# Designing a minibinder for an ArsR family regulator

The target is an ArsR family transcriptional regulator from Verrucomicrobiota.

Target sequence: MYAVPSSGNATPAFLFKTLADPTRLRLLNLLASGETCVCELTDTLRVVQPKVSRHLAHLKRAGLVETRREGRWMHYRWAQHGDPLVRHVLAGLREWMARDHRMNGERRRRDQVCCRTGRRRTKGISNK

Starting binder sequence: QLKISEEQAERILKLFEEGKFDELMAEFNSIGKAELLEALAEQMEKKGLFNPNNILILIKMAGGINEEGKPDVSPEEFEEILKEVEKQ

Co-folded model of the target and the binder:
């Protein structure tokens, strides 16, 4: 069961400031295809897990992502509940990411990473 | 809760759409960049203007705001951002 985003205040300024980080945009891009675990994110981005986890916490506070615990594993996905402003912004980001060559390339690279949990990924965006 | 009126927010969006950088700069100096960003974002949502280009511009504008909502970029850099919007 996913924890509903509970960010204290998703003002437009806070939301867009949270998005104003290249690593956080790359994380959102990798999550656009569906639920992804932290290990796949770190392997794809080549960023150490503590830094990835801090960025994911920022995204969660802004209401952009939701979490699910499975044993000791944390899974992340784009928010599907909460503030309509956040959902509208995510929709526009999805449109941009689908046409951006660099973003497409990273999703394809993510698909090449071996899943250490043994679970198959579900896709949310078609690769190009 | 906004510190500006609905009418002021509508005027800010109109200035943005018309590329009137001088007048937007005056609003930036008057009400602060965070309030300007919030006014633009709320008006764009209300009117269905959250296309990819507008979202990326808002992200770039927000990148120039520190944690207290004050500018991290000079007025000149902010004006350059607005000129890029005009070219769209």
């Amino acid at each position: 069961m996913y924890a509903v985003p509970s960010s204290g205040n998703a003002t437009p300024a806070f939301l867009f400031k949270t998005l104003a980080d290249p690593t956080r945009l790359r994380l959102l891009n990798l999550l656009a295809s569906g639920e992804t675990c932290v290990c796949e994110l770190t392997d794809t981005l080549r960023v150490v897990q503590p830094k990835v986890s801090r960025h994911l916490a920022h995204l969660k506070r802004a209401g952009l992502v939701e979490t699910r615990r499975e044993g000791r594993w944390m899974h992340y996905r784009w928010a599907q509940h909460g503030d309509p402003l956040v959902r509208h912004v995510l929709a526009g980001l999805r449109e941009w990411m689908a046409r951006d060559h660099r973003m497409n390339g990273e999703r394809r690279r993510r698909d090449q990473v071996c899943c250490r949990t043994g679970r198959r990924r579900t896709k949310g965006i078609s690769n190009k | 809760q906004l510190k500006i009126s609905e009418e002021q927010a509508e005027r800010i969006l109109k200035l943005f759409e018309e590329g009137k950088f001088d007048e937007l700069m005056a609003e930036f100096n008057s009400i602060g960049k965070a309030e300007l960003l919030e006014a633009l974002a709320e008006q764009m949502e209300k009117k269905g203007l959250f296309n990819p280009n507008n979202i990326l511009i808002l992200i770039k504008m927000a990148g120039g705001i520190n944690e207290e909502g004050k500018p991290d970029v000079s007025p000149e850099e902010f004006e350059e951002i607005l000129k890029e919007v005009e070219k769209q």

All structures and outcomes here are computed predictions, and none comes from an experiment.

## Helix 3 and its surroundings

Q: Can changing the binder's Glu45 to Phe, in helix 3, improve predicted binding over the starting design?

A: Yes, it can, and this mutant becomes the running best. Glu45 lies against target Leu85 and His88 and hydrogen-bonds to the histidine. Phe gives up that bond but keeps both neighbours and reaches target Pro84. A broad ring probably suits this largely nonpolar patch better than a charge does.

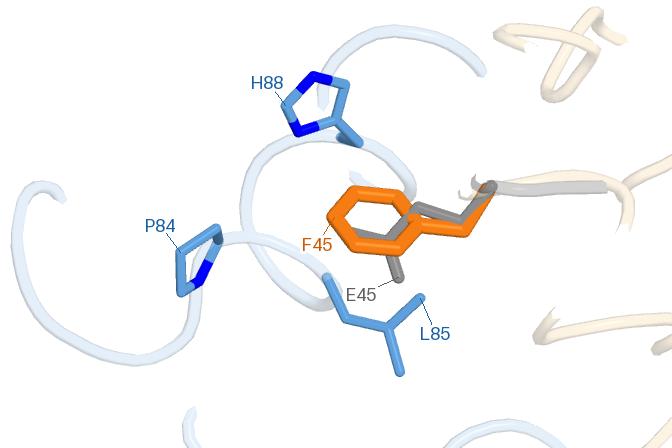
Binder Glu45 (gray) to Phe (orange), with target Pro84, Leu85 and His88 (blue). Dashes in these pictures mark polar contacts in a single prediction; the text goes by what most predictions agree on, which may be fewer bonds.

Q: Is it correct that changing binder Glu38 to Val, Phe45 to Leu and Ile55 to Leu improves predicted binding?

A: Incorrect; the mutant does far worse. In helix 3, Val38 loses a hydrogen bond to target Thr11 and contact with Ala13, while Leu45 keeps only target His88. In helix 4, Leu55 adds target Phe16. The binder shifts, bringing its Lys33 near the like-charged target Lys17. No single change can be blamed.

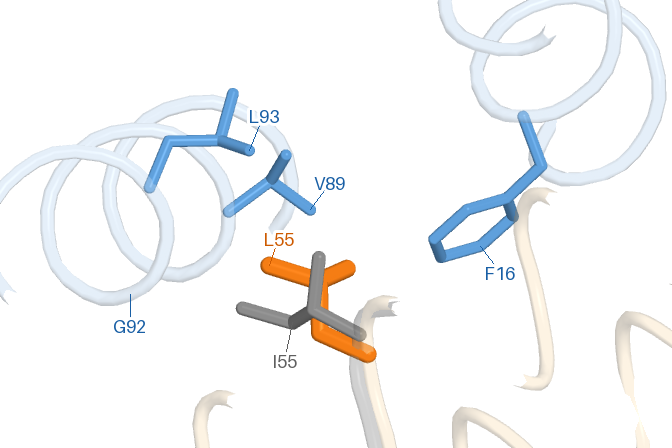
Binder Ile55 to Leu, with target Phe16, Val89, Gly92 and Leu93.

Q: Does Phe45 to Ala weaken the binder's predicted hold?

A: Yes, it does. The ring spans target Pro84, Leu85 and His88, whereas a methyl group only grazes Leu85. A new contact between binder Ile59 and target Leu25 apparently cannot compensate.

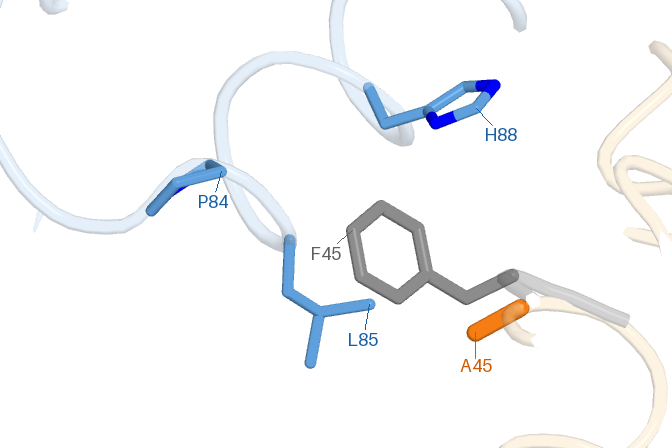
Binder Phe45 to Ala, with target Pro84, Leu85 and His88.

Q: Can a binder with Leu37 to Ala, Phe45 to Tyr and Glu67 to Leu out-bind the running best?

A: No, it is predicted to fall far short. Beforehand, Leu37 in helix 3 meets target Ala13, Phe45 covers its patch, and loop residue Glu67 brushes target Lys17. The mutant cannot be placed reliably on the target, so there are no new contacts to explain the loss.

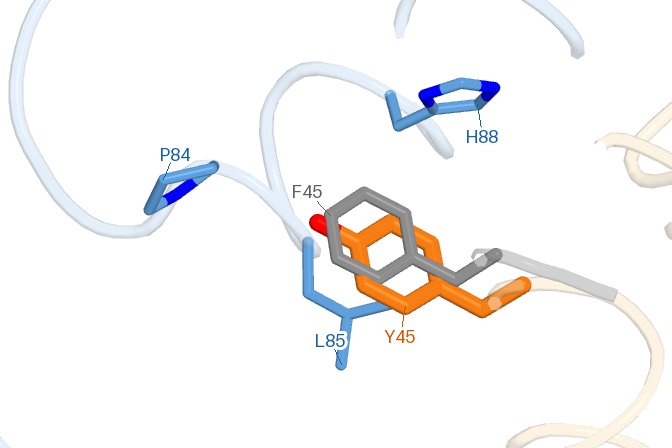
Binder Phe45 to Tyr, with target Pro84, Leu85 and His88.

## Around target Lys17 and Trp96

Q: Is it correct that the binder's Asn66 to Leu mutant outperforms the running best?

A: Incorrect; predicted binding is on par, so Asn stays. This loop residue only skims target Lys17, and Leu finds no lasting partner. A backbone hydrogen bond from binder Ile65 to target Lys17 also disappears, at little apparent cost.

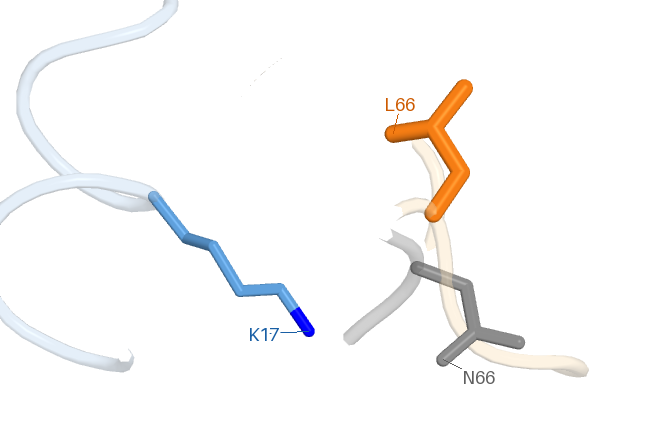
Binder Asn66 to Leu, with target Lys17.

Q: Does Leu56 to Ile, in helix 4, render the binder less effective?

A: No; it is predicted to be about equally effective, and Leu stays. Both isomers rest against target Trp96, whose broad ring seems to accept either shape.

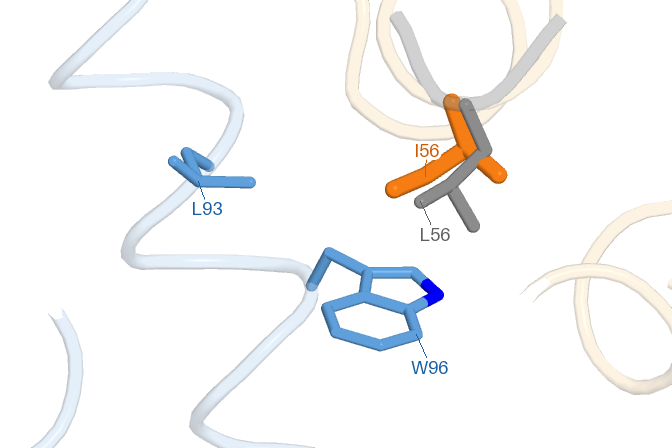
Binder Leu56 to Ile, with target Leu93 and Trp96.

Q: Can the binder's Asn66 to Asp mutant out-bind the running best?

A: No, the prediction is a tie, and the change is dropped. An acid might attract target Lys17, but Asp, like Asn, only grazes it from this loop and forms no salt bridge.

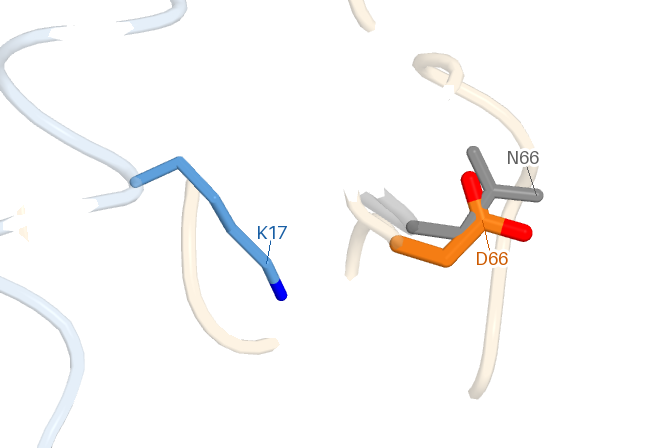
Binder Asn66 to Asp, with target Lys17.

Q: Is it correct that binder Ala34 to Asp, in helix 3, improves predicted binding?

A: Correct; Asp34 joins Phe45 in the running best. Ala has no stable contact, while Asp lies against target Ala13 and forms a salt bridge with Lys17. That charge pair probably outweighs two losses: binder Leu37's contact with target Ala13, and binder Ile65's backbone bond to target Lys17.

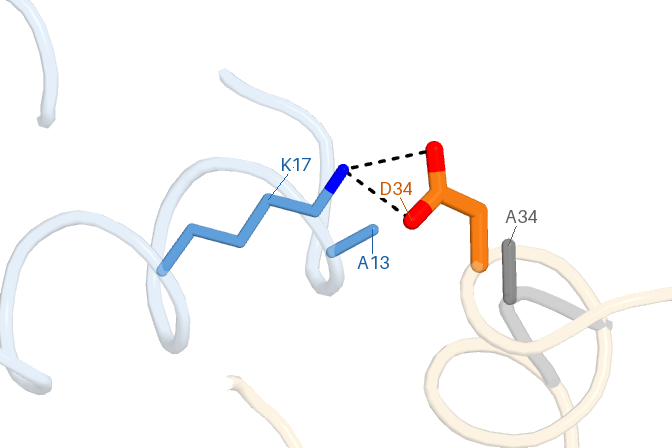
Binder Ala34 to Asp, with target Ala13 and Lys17.

## Along the target from Pro84 to Trp96

Q: Does Ile55 to Gly, in helix 4, render the binder less effective?

A: Yes, far less in the prediction. Ile55 nestles against target Val89, Gly92 and Leu93, and with Gly no dependable binding arrangement emerges. Glycine removes the hydrophobic side chain and may also loosen the helix.

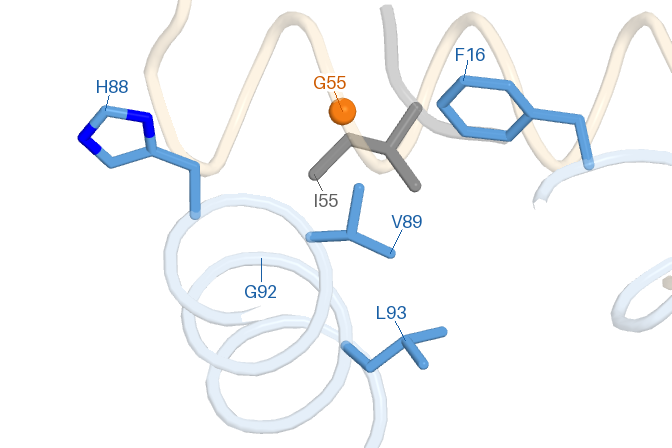
Binder Ile55 to Gly, with target Phe16, His88, Val89, Gly92 and Leu93.

Q: Can a binder with Pro52 to Lys, in helix 4, out-bind the running best?

A: No, it is predicted to fall short. Pro touches target Glu95 and Trp96, while Lys keeps only Trp96 and makes no salt bridge to Glu95. The compact ring may simply fit better than a long, flexible chain.

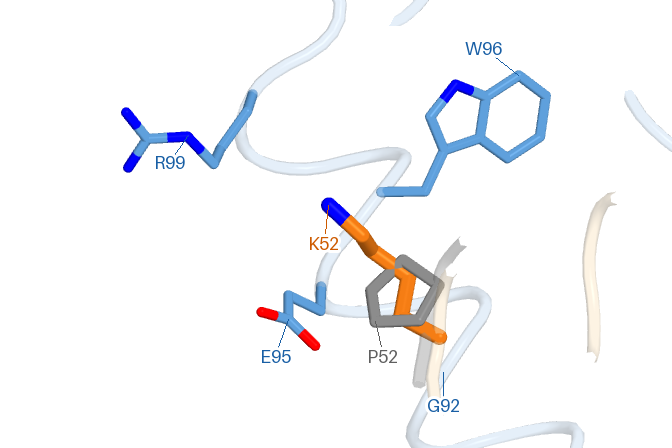
Binder Pro52 to Lys, with target Gly92, Glu95, Trp96 and Arg99.

Q: Is it correct that the binder's Phe45 to Val mutant outperforms the running best?

A: Incorrect; its computed binding is far poorer. Val hardly reaches target Leu85 and His88. Binder Glu38 also loses its hydrogen bonds to target Thr11 and Ala13, although binder Leu37 regains its contact. Since the smaller Ala cost less earlier, size may not be everything; valine's branching is also unfavorable in helices.

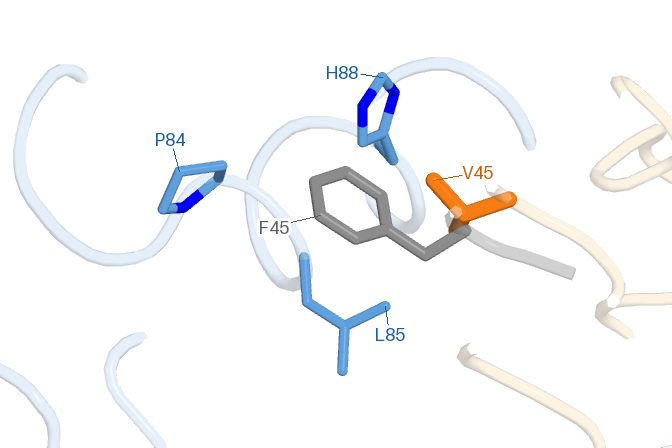
Binder Phe45 to Val, with target Pro84, Leu85 and His88.

Q: Do Asp34 to Lys, Phe45 to Glu and Gly64 to Leu together weaken the binder's predicted hold?

A: Yes, greatly. Lys34 still touches target Ala13 but cannot pair with Lys17. Glu45 recovers its hydrogen bond to target His88 but loses Pro84. In the loop, Gly64's faint contact with target Ala20 vanishes with Leu. The lost salt bridge and ring probably both matter, though their shares are unknown.

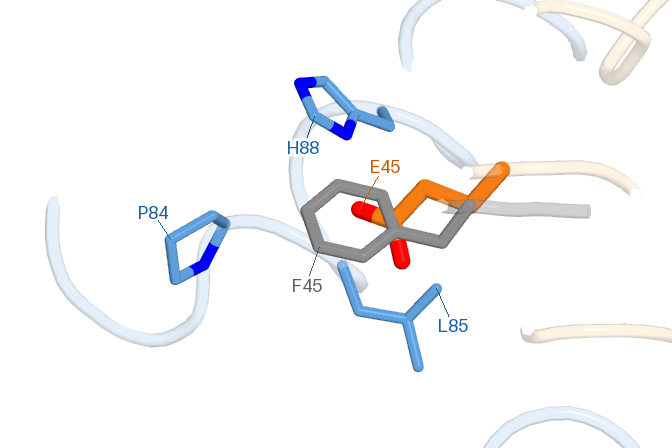
Binder Phe45 to Glu, with target Pro84, Leu85 and His88.

## Around target Pro12 and Phe16

Q: Can a binder with Glu38 to Asn, Phe50 to Leu and Glu68 to Asp out-bind the running best?

A: Yes, it is predicted to, and all three changes are carried forward. Asn38 loses the bond to target Thr11 but keeps Pro12 and a hydrogen bond to Ala13's backbone. Loop residue 50 leaves target Phe16, Leu85 and Val89 for His88, which it touches and hydrogen-bonds through its own backbone. Loop residue 68 has no steady contact either way. Binder Leu37 and Glu42 gain target Ala13 and Pro12 respectively, while binder Ile55 loses target Gly92. The overall fit may be better, but the credit belongs to the set.

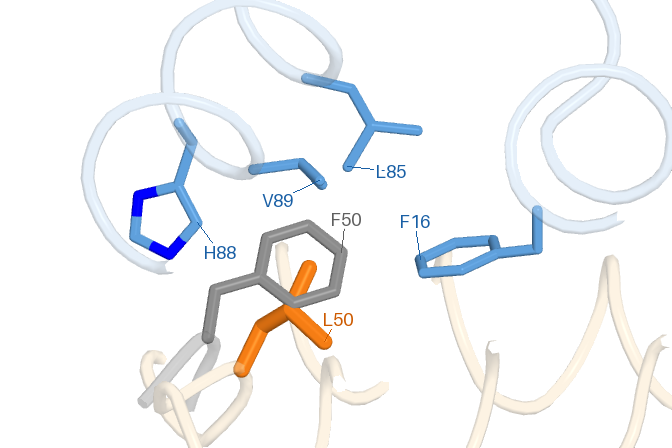
Binder Phe50 to Leu, with target Phe16, Leu85, His88 and Val89.

Q: Is it correct that binder Glu42 to Met, Leu58 to Tyr and Ile59 to Val together improve predicted binding?

A: Incorrect; the mutant underperforms by a wide margin. The partners are unchanged: Met42 in helix 3 meets target Pro12, and in helix 4, Tyr58 meets target Phe16 while Val59 meets target Phe16, Leu19 and Ala20. These contacts do not explain the result, though the binder shifts, perhaps reflecting a poorer match of shapes.

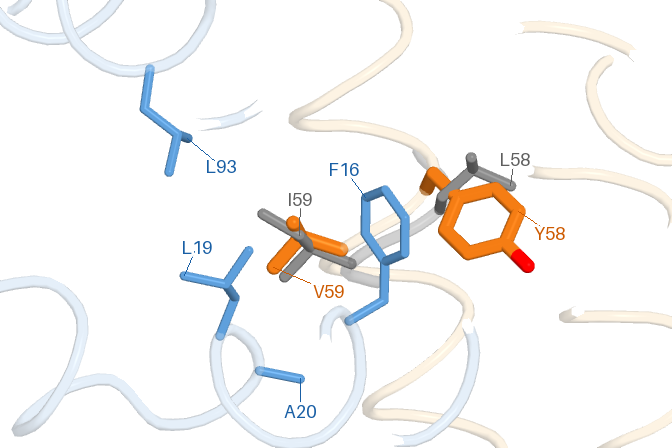
Binder Ile59 to Val and Leu58 to Tyr, with target Phe16, Leu19, Ala20 and Leu93.

Q: Do Leu37 to Lys, Phe45 to Ile and Ala62 to Lys render the binder less effective?

A: Yes, much less so as modelled. Lys37 trades target Ala13 for glancing contacts with Phe16 and Ala20. Ile45 keeps target Leu85 and gains Pro12 but loses Pro84 and His88. In helix 4, Lys62 gives up alanine's contacts with target Phe16 and Lys17. The binder moves, and long, charged chains may suit these packing sites poorly, but no change is tested alone.

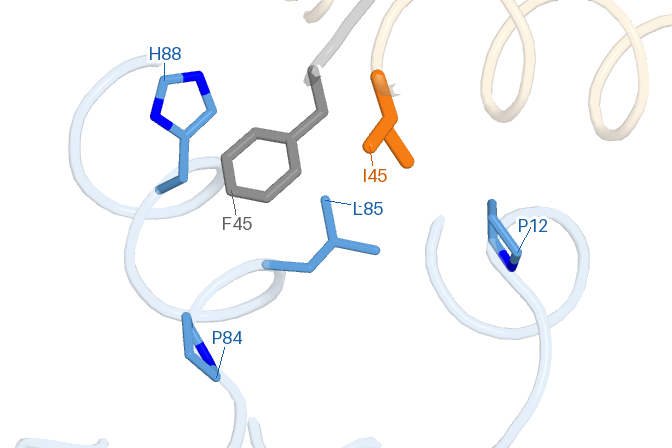
Binder Phe45 to Ile, with target Pro12, Pro84, Leu85 and His88.

Q: Can a binder with Leu58 to Phe, in helix 4, out-bind the running best?

A: No, its predicted binding falls short. Either side chain meets target Phe16, but with Phe58, binder Ile59 loses its own contact there. The larger ring may crowd out its neighbour.

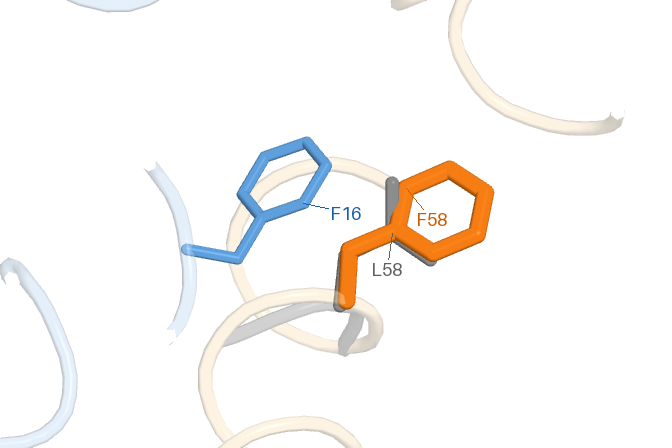
Binder Leu58 to Phe, with target Phe16.

## The whole interface

The best design carries Ala34 to Asp, Glu38 to Asn, Glu45 to Phe, Phe50 to Leu and Glu68 to Asp. It is predicted to bind far better than the start, with a confidently modelled interface.

Final binder sequence: QLKISEEQAERILKLFEEGKFDELMAEFNSIGKDELLNALAEQMFKKGLLNPNNILILIKMAGGINEDGKPDVSPEEFEEILKEVEKQ

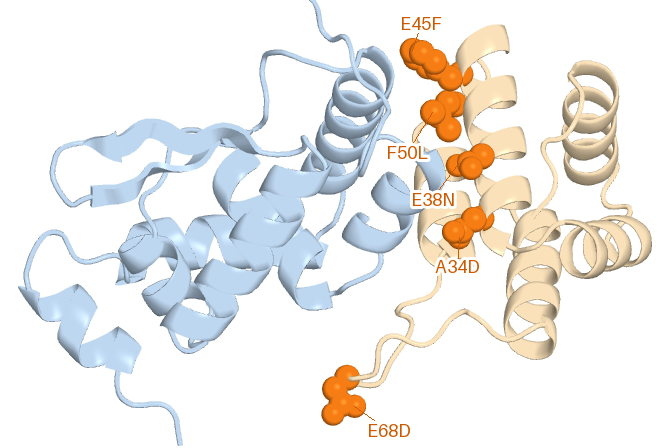
The final complex, with the target pale blue, the binder pale orange and side chains that differ from the start as orange spheres.

The predictions favor a mostly hydrophobic binder face with one well-placed acid. Two binder residues help individually: Phe45 across target Pro84, Leu85 and His88, and Asp34 paired with target Lys17. Binder Asn38, Leu50 and Asp68 are favored as a group.

On binder helix 4, the predictions favor compact Pro52, hydrophobic Ile55 against target Val89 and Leu93, and either Leu or Ile at 56 against target Trp96. Binder Leu58, Ile59 and Ala62 share target Phe16, where aliphatic side chains seem to fit well.

They disfavor Ala, Val or Glu at binder position 45, Lys at 52, Gly at 55 and Phe at 58. Lysines at 34, 37 and 62 are suspect, though seen only alongside other changes, and neither Leu nor Asp at loop position 66 brings a predicted gain.